# Designing a minibinder against GrpE

The target was GrpE from Bacillales, a nucleotide exchange factor for the chaperone DnaK. The site was a mostly helical surface, with a hydrophobic stretch bordered by polar and charged side chains.

Target sequence: MNDENKNTEEVTQEESFPDEEQETVANESAADQATDEEEVMDVIPEDIKKLKQEAEEWKNRTLRVQADLENVRRRNREERERDAKYRAQDLVQSLLPVVDNFERALQVETESEEAASLLEGVNMVYSQFLDALQSEGVEVIKTEGEPFDPHLHQAVMQVEEDGYESNQIVEELQKGYMLKDKVIRPAMVKVNA

Starting binder: SSPEERKIFREVQKAARALYNILRSHGVPIPKSVKKDGEYTIEGFNILIMLVADKFEELKRRQ

The predicted pose of the binder on its target:
Amino acid sequence: MNDENKNTEEVTQEESFPDEEQETVANESAADQATDEEEVMDVIPEDIKKLKQEAEEWKNRTLRVQADLENVRRRNREERERDAKYRAQDLVQSLLPVVDNFERALQVETESEEAASLLEGVNMVYSQFLDALQSEGVEVIKTEGEPFDPHLHQAVMQVEEDGYESNQIVEELQKGYMLKDKVIRPAMVKVNA
Amino acid sequence: SSPEERKIFREVQKAARALYNILRSHGVPIPKSVKKDGEYTIEGFNILIMLVADKFEELKRRQ
Repeated sequence: MNDENKNTEEVTQEESFPDEEQETVANESAADQATDEEEVMDVIPEDIKKLKQEAEEWKNRTLRVQADLENVRRRNREERERDAKYRAQDLVQSLLPVVDNFERALQVETESEEAASLLEGVNMVYSQFLDALQSEGVEVIKTEGEPFDPHLHQAVMQVEEDGYESNQIVEELQKGYMLKDKVIRPAMVKVNA
Repeated sequence: SSPEERKIFREVQKAARALYNILRSHGVPIPKSVKKDGEYTIEGFNILIMLVADKFEELKRRQ
């Protein structure tokens, strides 16, 4: 009678941990039988309450430590991803003055066929080099036609020019560069008042 | 060095070699210090660029 009714509740039995293991412990292995009868300890109700409180405190500390560990793991993963993404930053930064000199050398007006030939060849090298840098994630920060953005641009000069709105970029004074999505050097610009 | 750094440095080699050849074709003497251990240094790359600028100045003075 009892078992038939309780068989309709079969889904519940594997959910309870304490009853099965503690009943097994209550059978106490034969390994203990080599000795006398086990001591029967008088457990004071207040001692039981204290042990339960201590167990709950340890449970809560364990949960807190687990959360802290996950936070540490997340932070470490984010740092490793960032380091991998920007490994070339130091090299690219050392190249920026060289690229600036490259651009300056190309700002010439040529009057002879020899100078025009030299300019054509060097300009092709410059263009190919910049394309190669771009393929590695180095991009020039856009300035022409763009509104001023303090995350991308640095305003080093302010002017009043008709045809420009307030805080609009009027002129690029030095190119800025990004590596992937990180600004490694802001563009130096002249902005309108 | 990382694979990304090696790729970028390889592009420096390509650009420096191209500038070297262009400068040689225009009769510009190039110091041996642009290379170290068979490779162009970043300093050497910058020297090649400065030699281009010097050549433009020379040509401007002649015509």

All structures and binding outcomes here were predicted in silico, and none was measured. A script chose the mutations, and each design was built on and compared with the incumbent, the best design so far. Residues numbered up to 63 belong to the binder, which met the site with two helices; higher numbers belong to GrpE.

## Design 1

Arginine went in place of Lys7, which lay against GrpE's Glu136, and leucine in place of Ala53, which touched Ala105. With these mutations, the predicted association with GrpE improved, and both were carried forward.

Arg7 formed a salt bridge with Glu136, while Leu53 reached Asn101 and Arg104 as well as Ala105. Either the charge pairing or the fuller packing may have helped.

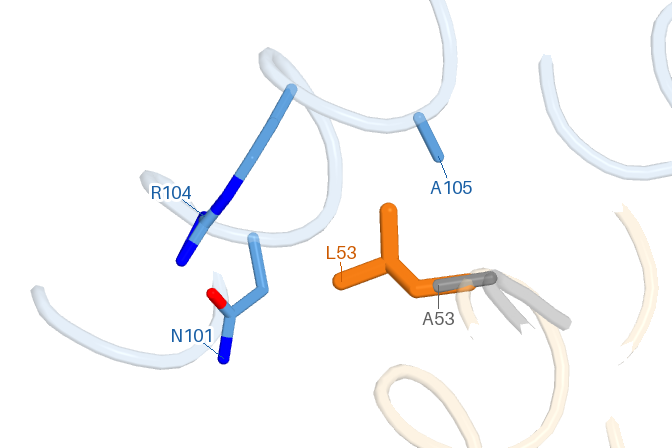
Leucine in place of Ala53 beside GrpE's Asn101, Arg104 and Ala105, with the old side chain gray, the new one orange and target residues blue. The close-ups each come from a single predicted structure, whose polar contacts are dashed; only those that persist from model to model count as bonds in the text.

## Design 2

Phenylalanine went in place of Ile22, which touched Gly121, and tyrosine in place of Phe45, which sat against Leu95, Val98, Phe102 and Phe129. The pair was expected to weaken the complex greatly.

No reliable binding arrangement emerged. Tyrosine may have brought an unpaired hydroxyl into a hydrophobic patch, or the ring at 22 may have crowded the target helix.

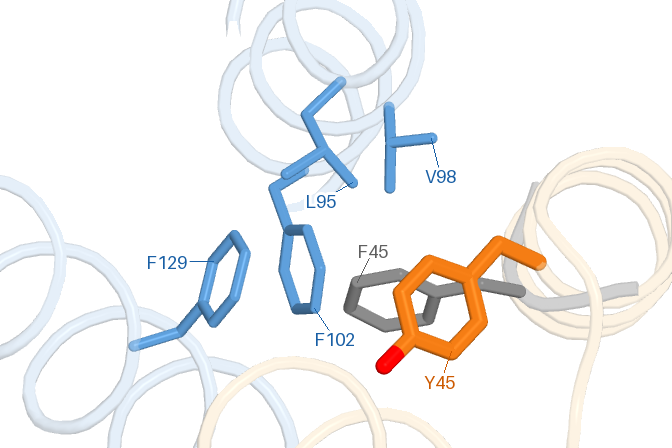
Tyrosine in place of Phe45, overlaid on the incumbent's pose, with GrpE's Leu95, Val98, Phe102 and Phe129.

## Design 3

This design had leucine in place of Glu11, a neighbor of Phe129 and Ala132, and glycine in place of Phe45, on the hydrophobic patch. It was likely to bind far less avidly than the incumbent.

The binder shifted, bringing Leu11 to Arg104 and Ala105, and Gly45 kept no consistent contact. Glycine offers nothing to pack and destabilizes helices, which may have loosened the original placement.

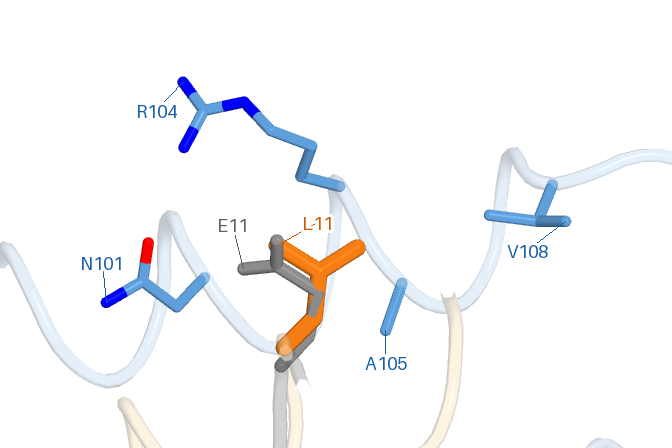
Leucine in place of Glu11, with the old binder overlaid on the new pose, near GrpE's Asn101, Arg104, Ala105 and Val108.

## Design 4

On the first helix, tyrosine went in place of Glu5, which touched Arg87, Ala88 and Leu91, and isoleucine in place of Val12, which touched Leu95 and Phe129. The combination appeared highly detrimental to predicted binding.

Tyr5 lost Ala88, Ile12 added Leu91, and the binder's Ser2 left Arg87. These modest changes hardly explained so large a drop, though removing a negative charge near Arg87 may have contributed.

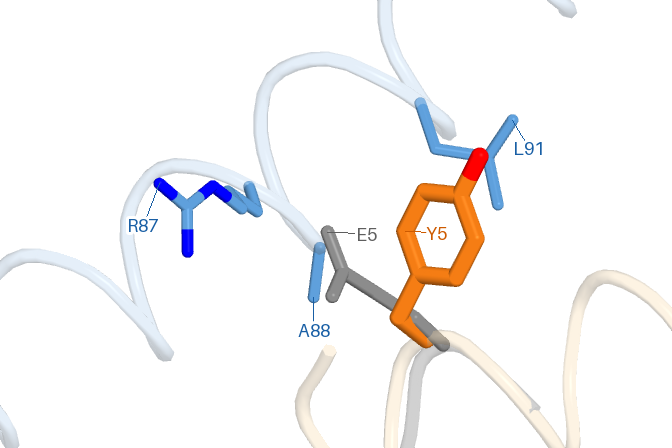
Tyrosine in place of Glu5, with GrpE's Arg87, Ala88 and Leu91.

## Design 5

Methionine went in place of Phe45, on the hydrophobic patch, and alanine in place of Val52, which touched Leu118 and Val122. The resulting complex was likely much looser than the incumbent's.

The binder could not be placed with confidence. Trading a rigid ring for a flexible chain while shortening valine probably left the second helix underpacked.

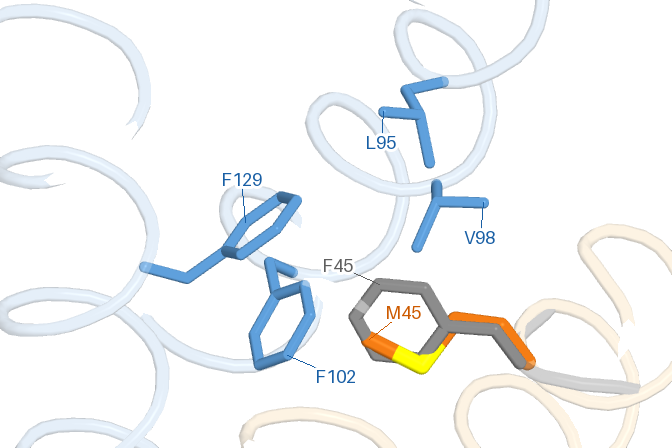
Methionine in place of Phe45, overlaid on the incumbent's pose, with GrpE's Leu95, Val98, Phe102 and Phe129.

## Design 6

Alanine in place of Val52, beside Leu118 and Val122, was now paired with phenylalanine in place of Ile42, which rested on Leu91, Ser94 and Leu95. With these mutations, the modelled association deteriorated sharply.

The binding position was uncertain. The ring may have been too bulky or the alanine too small; Ala52 was never tested alone.

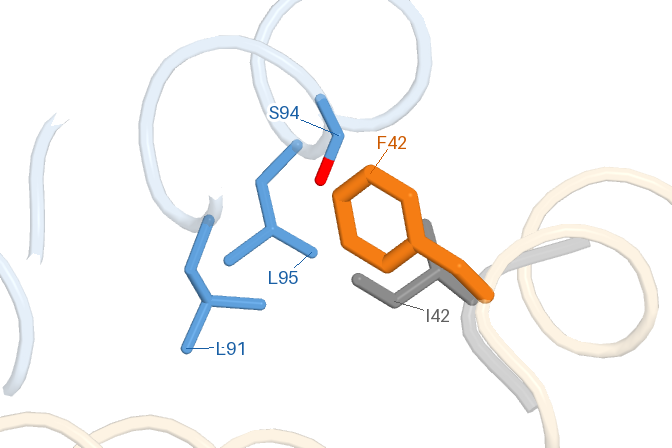
Phenylalanine in place of Ile42, overlaid on the incumbent's pose, with GrpE's Leu91, Ser94 and Leu95.

## Design 7

Tyrosine went in place of Arg7, the partner of Glu136, and asparagine in place of Lys55, which paired with Glu114 and touched Leu118. These mutations were expected to weaken the complex severely.

No dependable pose resulted. Neither neutral side chain can form a salt bridge, so the binder plausibly lost a charged attachment at each end of the site.

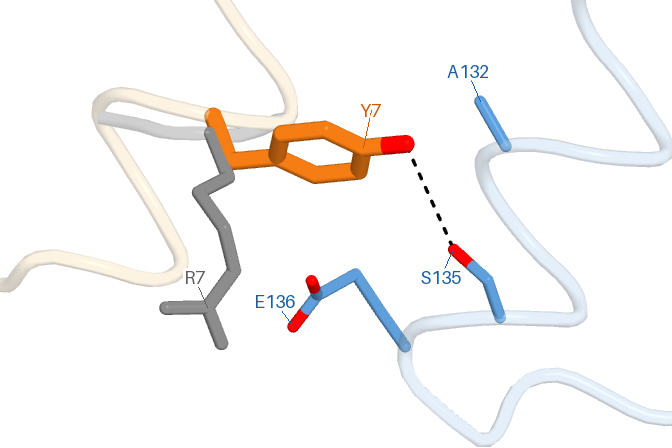
Tyrosine in place of Arg7, with GrpE's Ala132, Ser135 and Glu136.

## Design 8

Leucine went in place of both Phe45, on the hydrophobic patch, and Asn46, which touched Val98 and hydrogen-bonded to Asn101. This variant was likely to bind much less avidly than the incumbent.

It adopted a different pose, with Leu45 on Phe102 and Val125, and Leu46 on Val125. The ring and the hydrogen bond may together have held the helix in register.

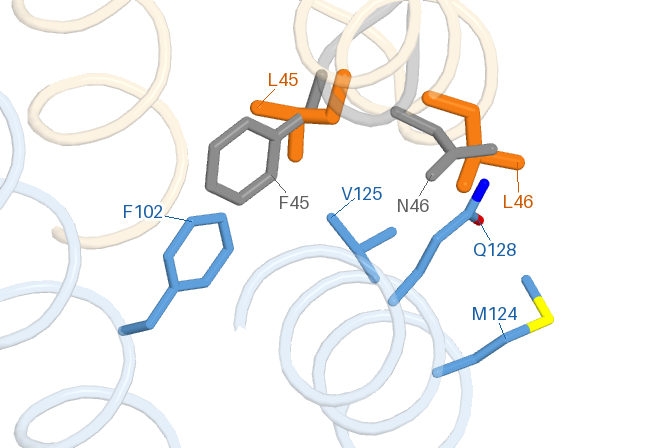
Leucines in place of Phe45 and Asn46, with the old binder overlaid on the new pose, near GrpE's Phe102, Met124, Val125 and Gln128.

## Design 9

Tryptophan went in place of Val12 and isoleucine in place of Phe45; both original residues touched Leu95 and Phe129. The exchange appeared very harmful to computed binding.

No convincing placement was found. Extra bulk on one helix apparently could not replace a ring on the other, and tryptophan may itself have clashed.

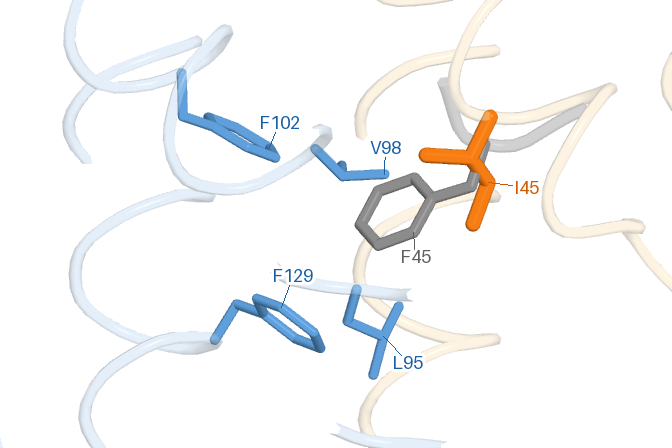
Isoleucine in place of Phe45, overlaid on the incumbent's pose, with GrpE's Leu95, Val98, Phe102 and Phe129.

## Design 10

This design had methionine in place of Ile22, beside Gly121, and isoleucine in place of Asn46, which contacted Val98 and Asn101. Its complex was likely looser than the incumbent's.

Met22 added Leu118 and Val122, but the binder's Val52 lost both. Ile46 kept Val98 and could not hydrogen-bond to Asn101. As in design 8, losing that bond may have been costly.

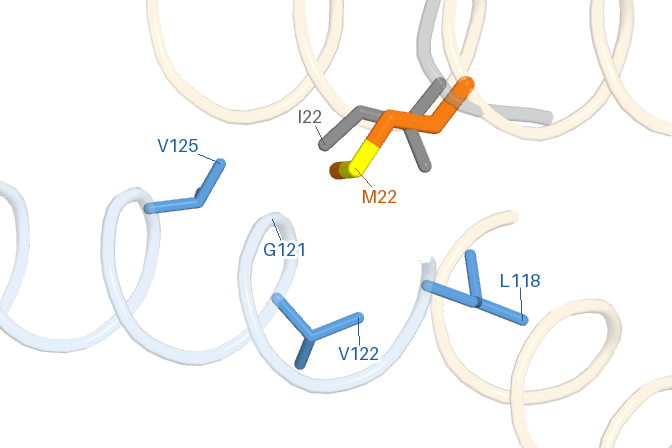
Methionine in place of Ile22, with GrpE's Leu118, Gly121, Val122 and Val125.

## Design 11

Methionine went in place of Ala15, which faced Phe129, and alanine in place of Ile49, which lay on Asn101 and Phe102. With this pair, the predicted association fell steeply.

The binder had no well-defined pose. Methionine may have overfilled the space by Phe129, while alanine may have left a cavity over Phe102.

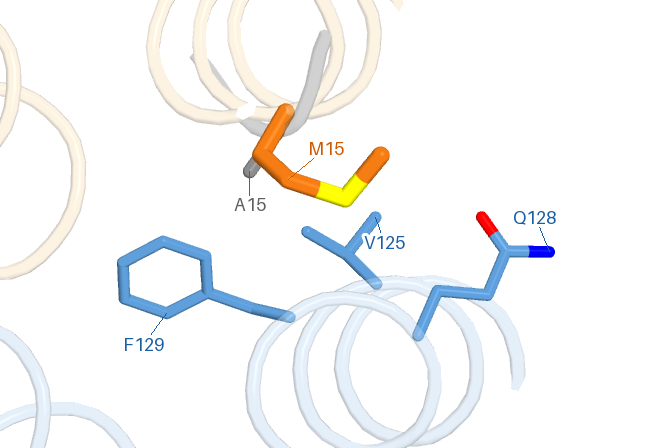
Methionine in place of Ala15, with GrpE's Val125, Gln128 and Phe129.

## Design 12

Phenylalanine went in place of Lys55, the partner of Glu114, and tryptophan in place of Phe56, which nestled among Ala105, Val108, Ala115, Leu118 and Leu119. The two were expected to leave the complex far weaker.

Its arrangement could not be predicted reliably. Position 55 again lacked its charge, and tryptophan may have been too large for the hollow.

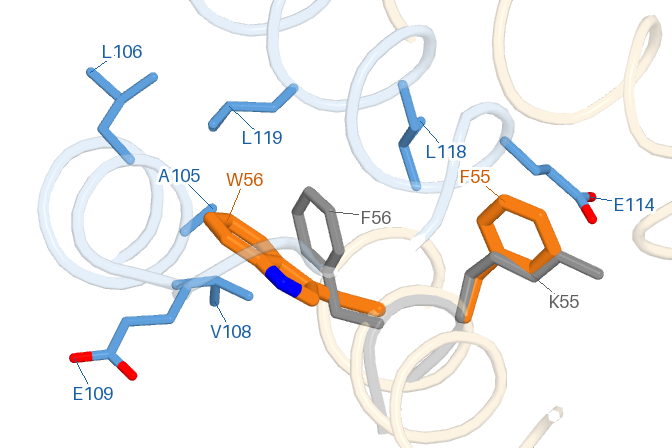
Phenylalanine in place of Lys55 and tryptophan in place of Phe56, overlaid on the incumbent's pose, near GrpE's Ala105, Val108, Glu114, Leu118 and Leu119.

## Design 13

Glutamate went in place of His26, which touched Glu114, Ser117 and Leu118, and isoleucine in place of Phe56, in the same hollow as before. The variant was likely to bind far less avidly than the incumbent.

Glu26 only grazed Leu118, Ile56 lost Ala105 and Ala115, and Lys55's salt bridge disappeared. Repulsion from Glu114 and a poorly filled hollow were both plausible causes.

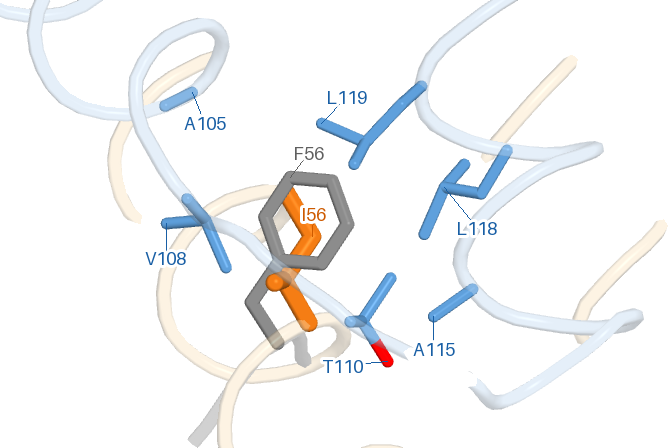
Isoleucine in place of Phe56, with GrpE's Ala105, Val108, Ala115, Leu118 and Leu119.

## Design 14

Leucine went in place of Ile49, on Asn101 and Phe102, and glutamine in place of Arg62, which formed a salt bridge with Glu114. The pair appeared detrimental to modelled binding.

Leu49 kept its partners and added Val98, whereas Gln62 made no lasting contact. The lost charge or leucine's different branching may have been responsible.

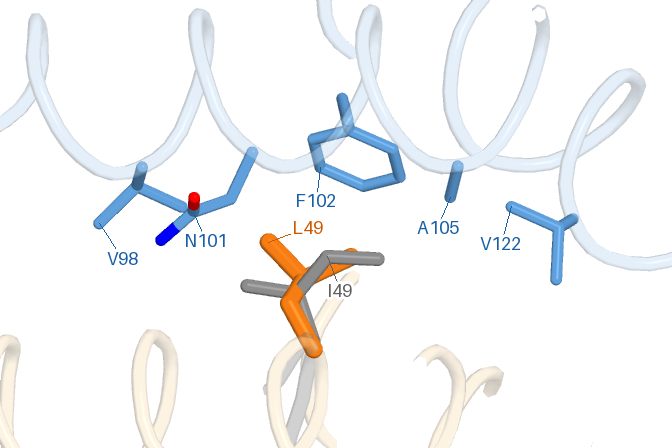
Leucine in place of Ile49, with GrpE's Val98, Asn101, Phe102, Ala105 and Val122.

## Design 15

Asparagine went in place of Phe9, which only brushed Leu91, and phenylalanine in place of Asn21, which had no regular contact with GrpE. This complex was likely tighter than the incumbent's, and both mutations were kept.

Neither position gained contacts. Elsewhere, Ile42 lost Leu91 and His26 hydrogen-bonded to Glu114, but that bond also appeared in the less favorable designs 10 and 14. The contacts therefore did not explain the gain.

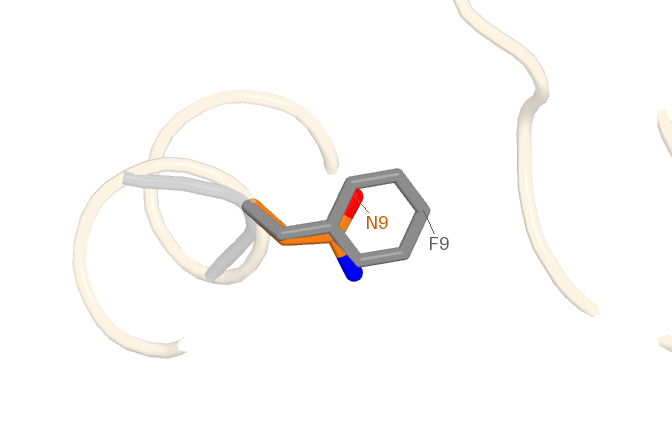
Asparagine in place of Phe9, with no GrpE residue close enough to be drawn.

## What the predictions favored at this site

Design 15 was the best overall, carrying Arg7, Asn9, Phe21 and Leu53. Its interface was modelled with confidence, and its predicted binding was far better than the starting binder's.

Final binder: SSPEERRINREVQKAARALYFILRSHGVPIPKSVKKDGEYTIEGFNILIMLVLDKFEELKRRQ

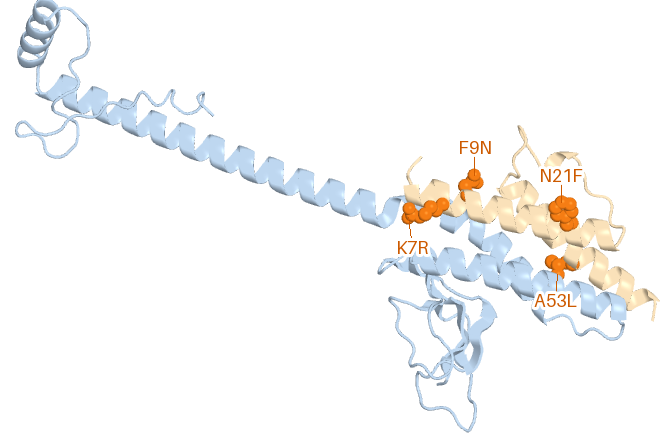
The final complex, with GrpE pale blue, the binder pale orange and the side chains that differ from the start as orange spheres.

Because mutations always came in pairs, each positional preference was an inference. The predictions favored two phenylalanines on the binder's second helix: Phe45 against GrpE's Leu95, Val98, Phe102 and Phe129, and Phe56 in the hollow by Val108, Leu118 and Leu119. Every design replacing either fared far worse. Around them, the predictions favored aliphatic side chains of fitting size: Val12, Ala15, Ile22, Ile42, Ile49, Val52 and Leu53.

At the polar margins, they favored arginine at 7 for GrpE's Glu136, asparagine at 46 for Asn101, and lysine at 55 and histidine at 26 for Glu114. The case for Arg62 was weaker, since its salt bridge was absent from the final interface.

The changes to avoid, by these predictions, were crowding or hollowing out the hydrophobic contacts, replacing the charged and hydrogen-bonding partners, and putting an acid beside GrpE's Glu114.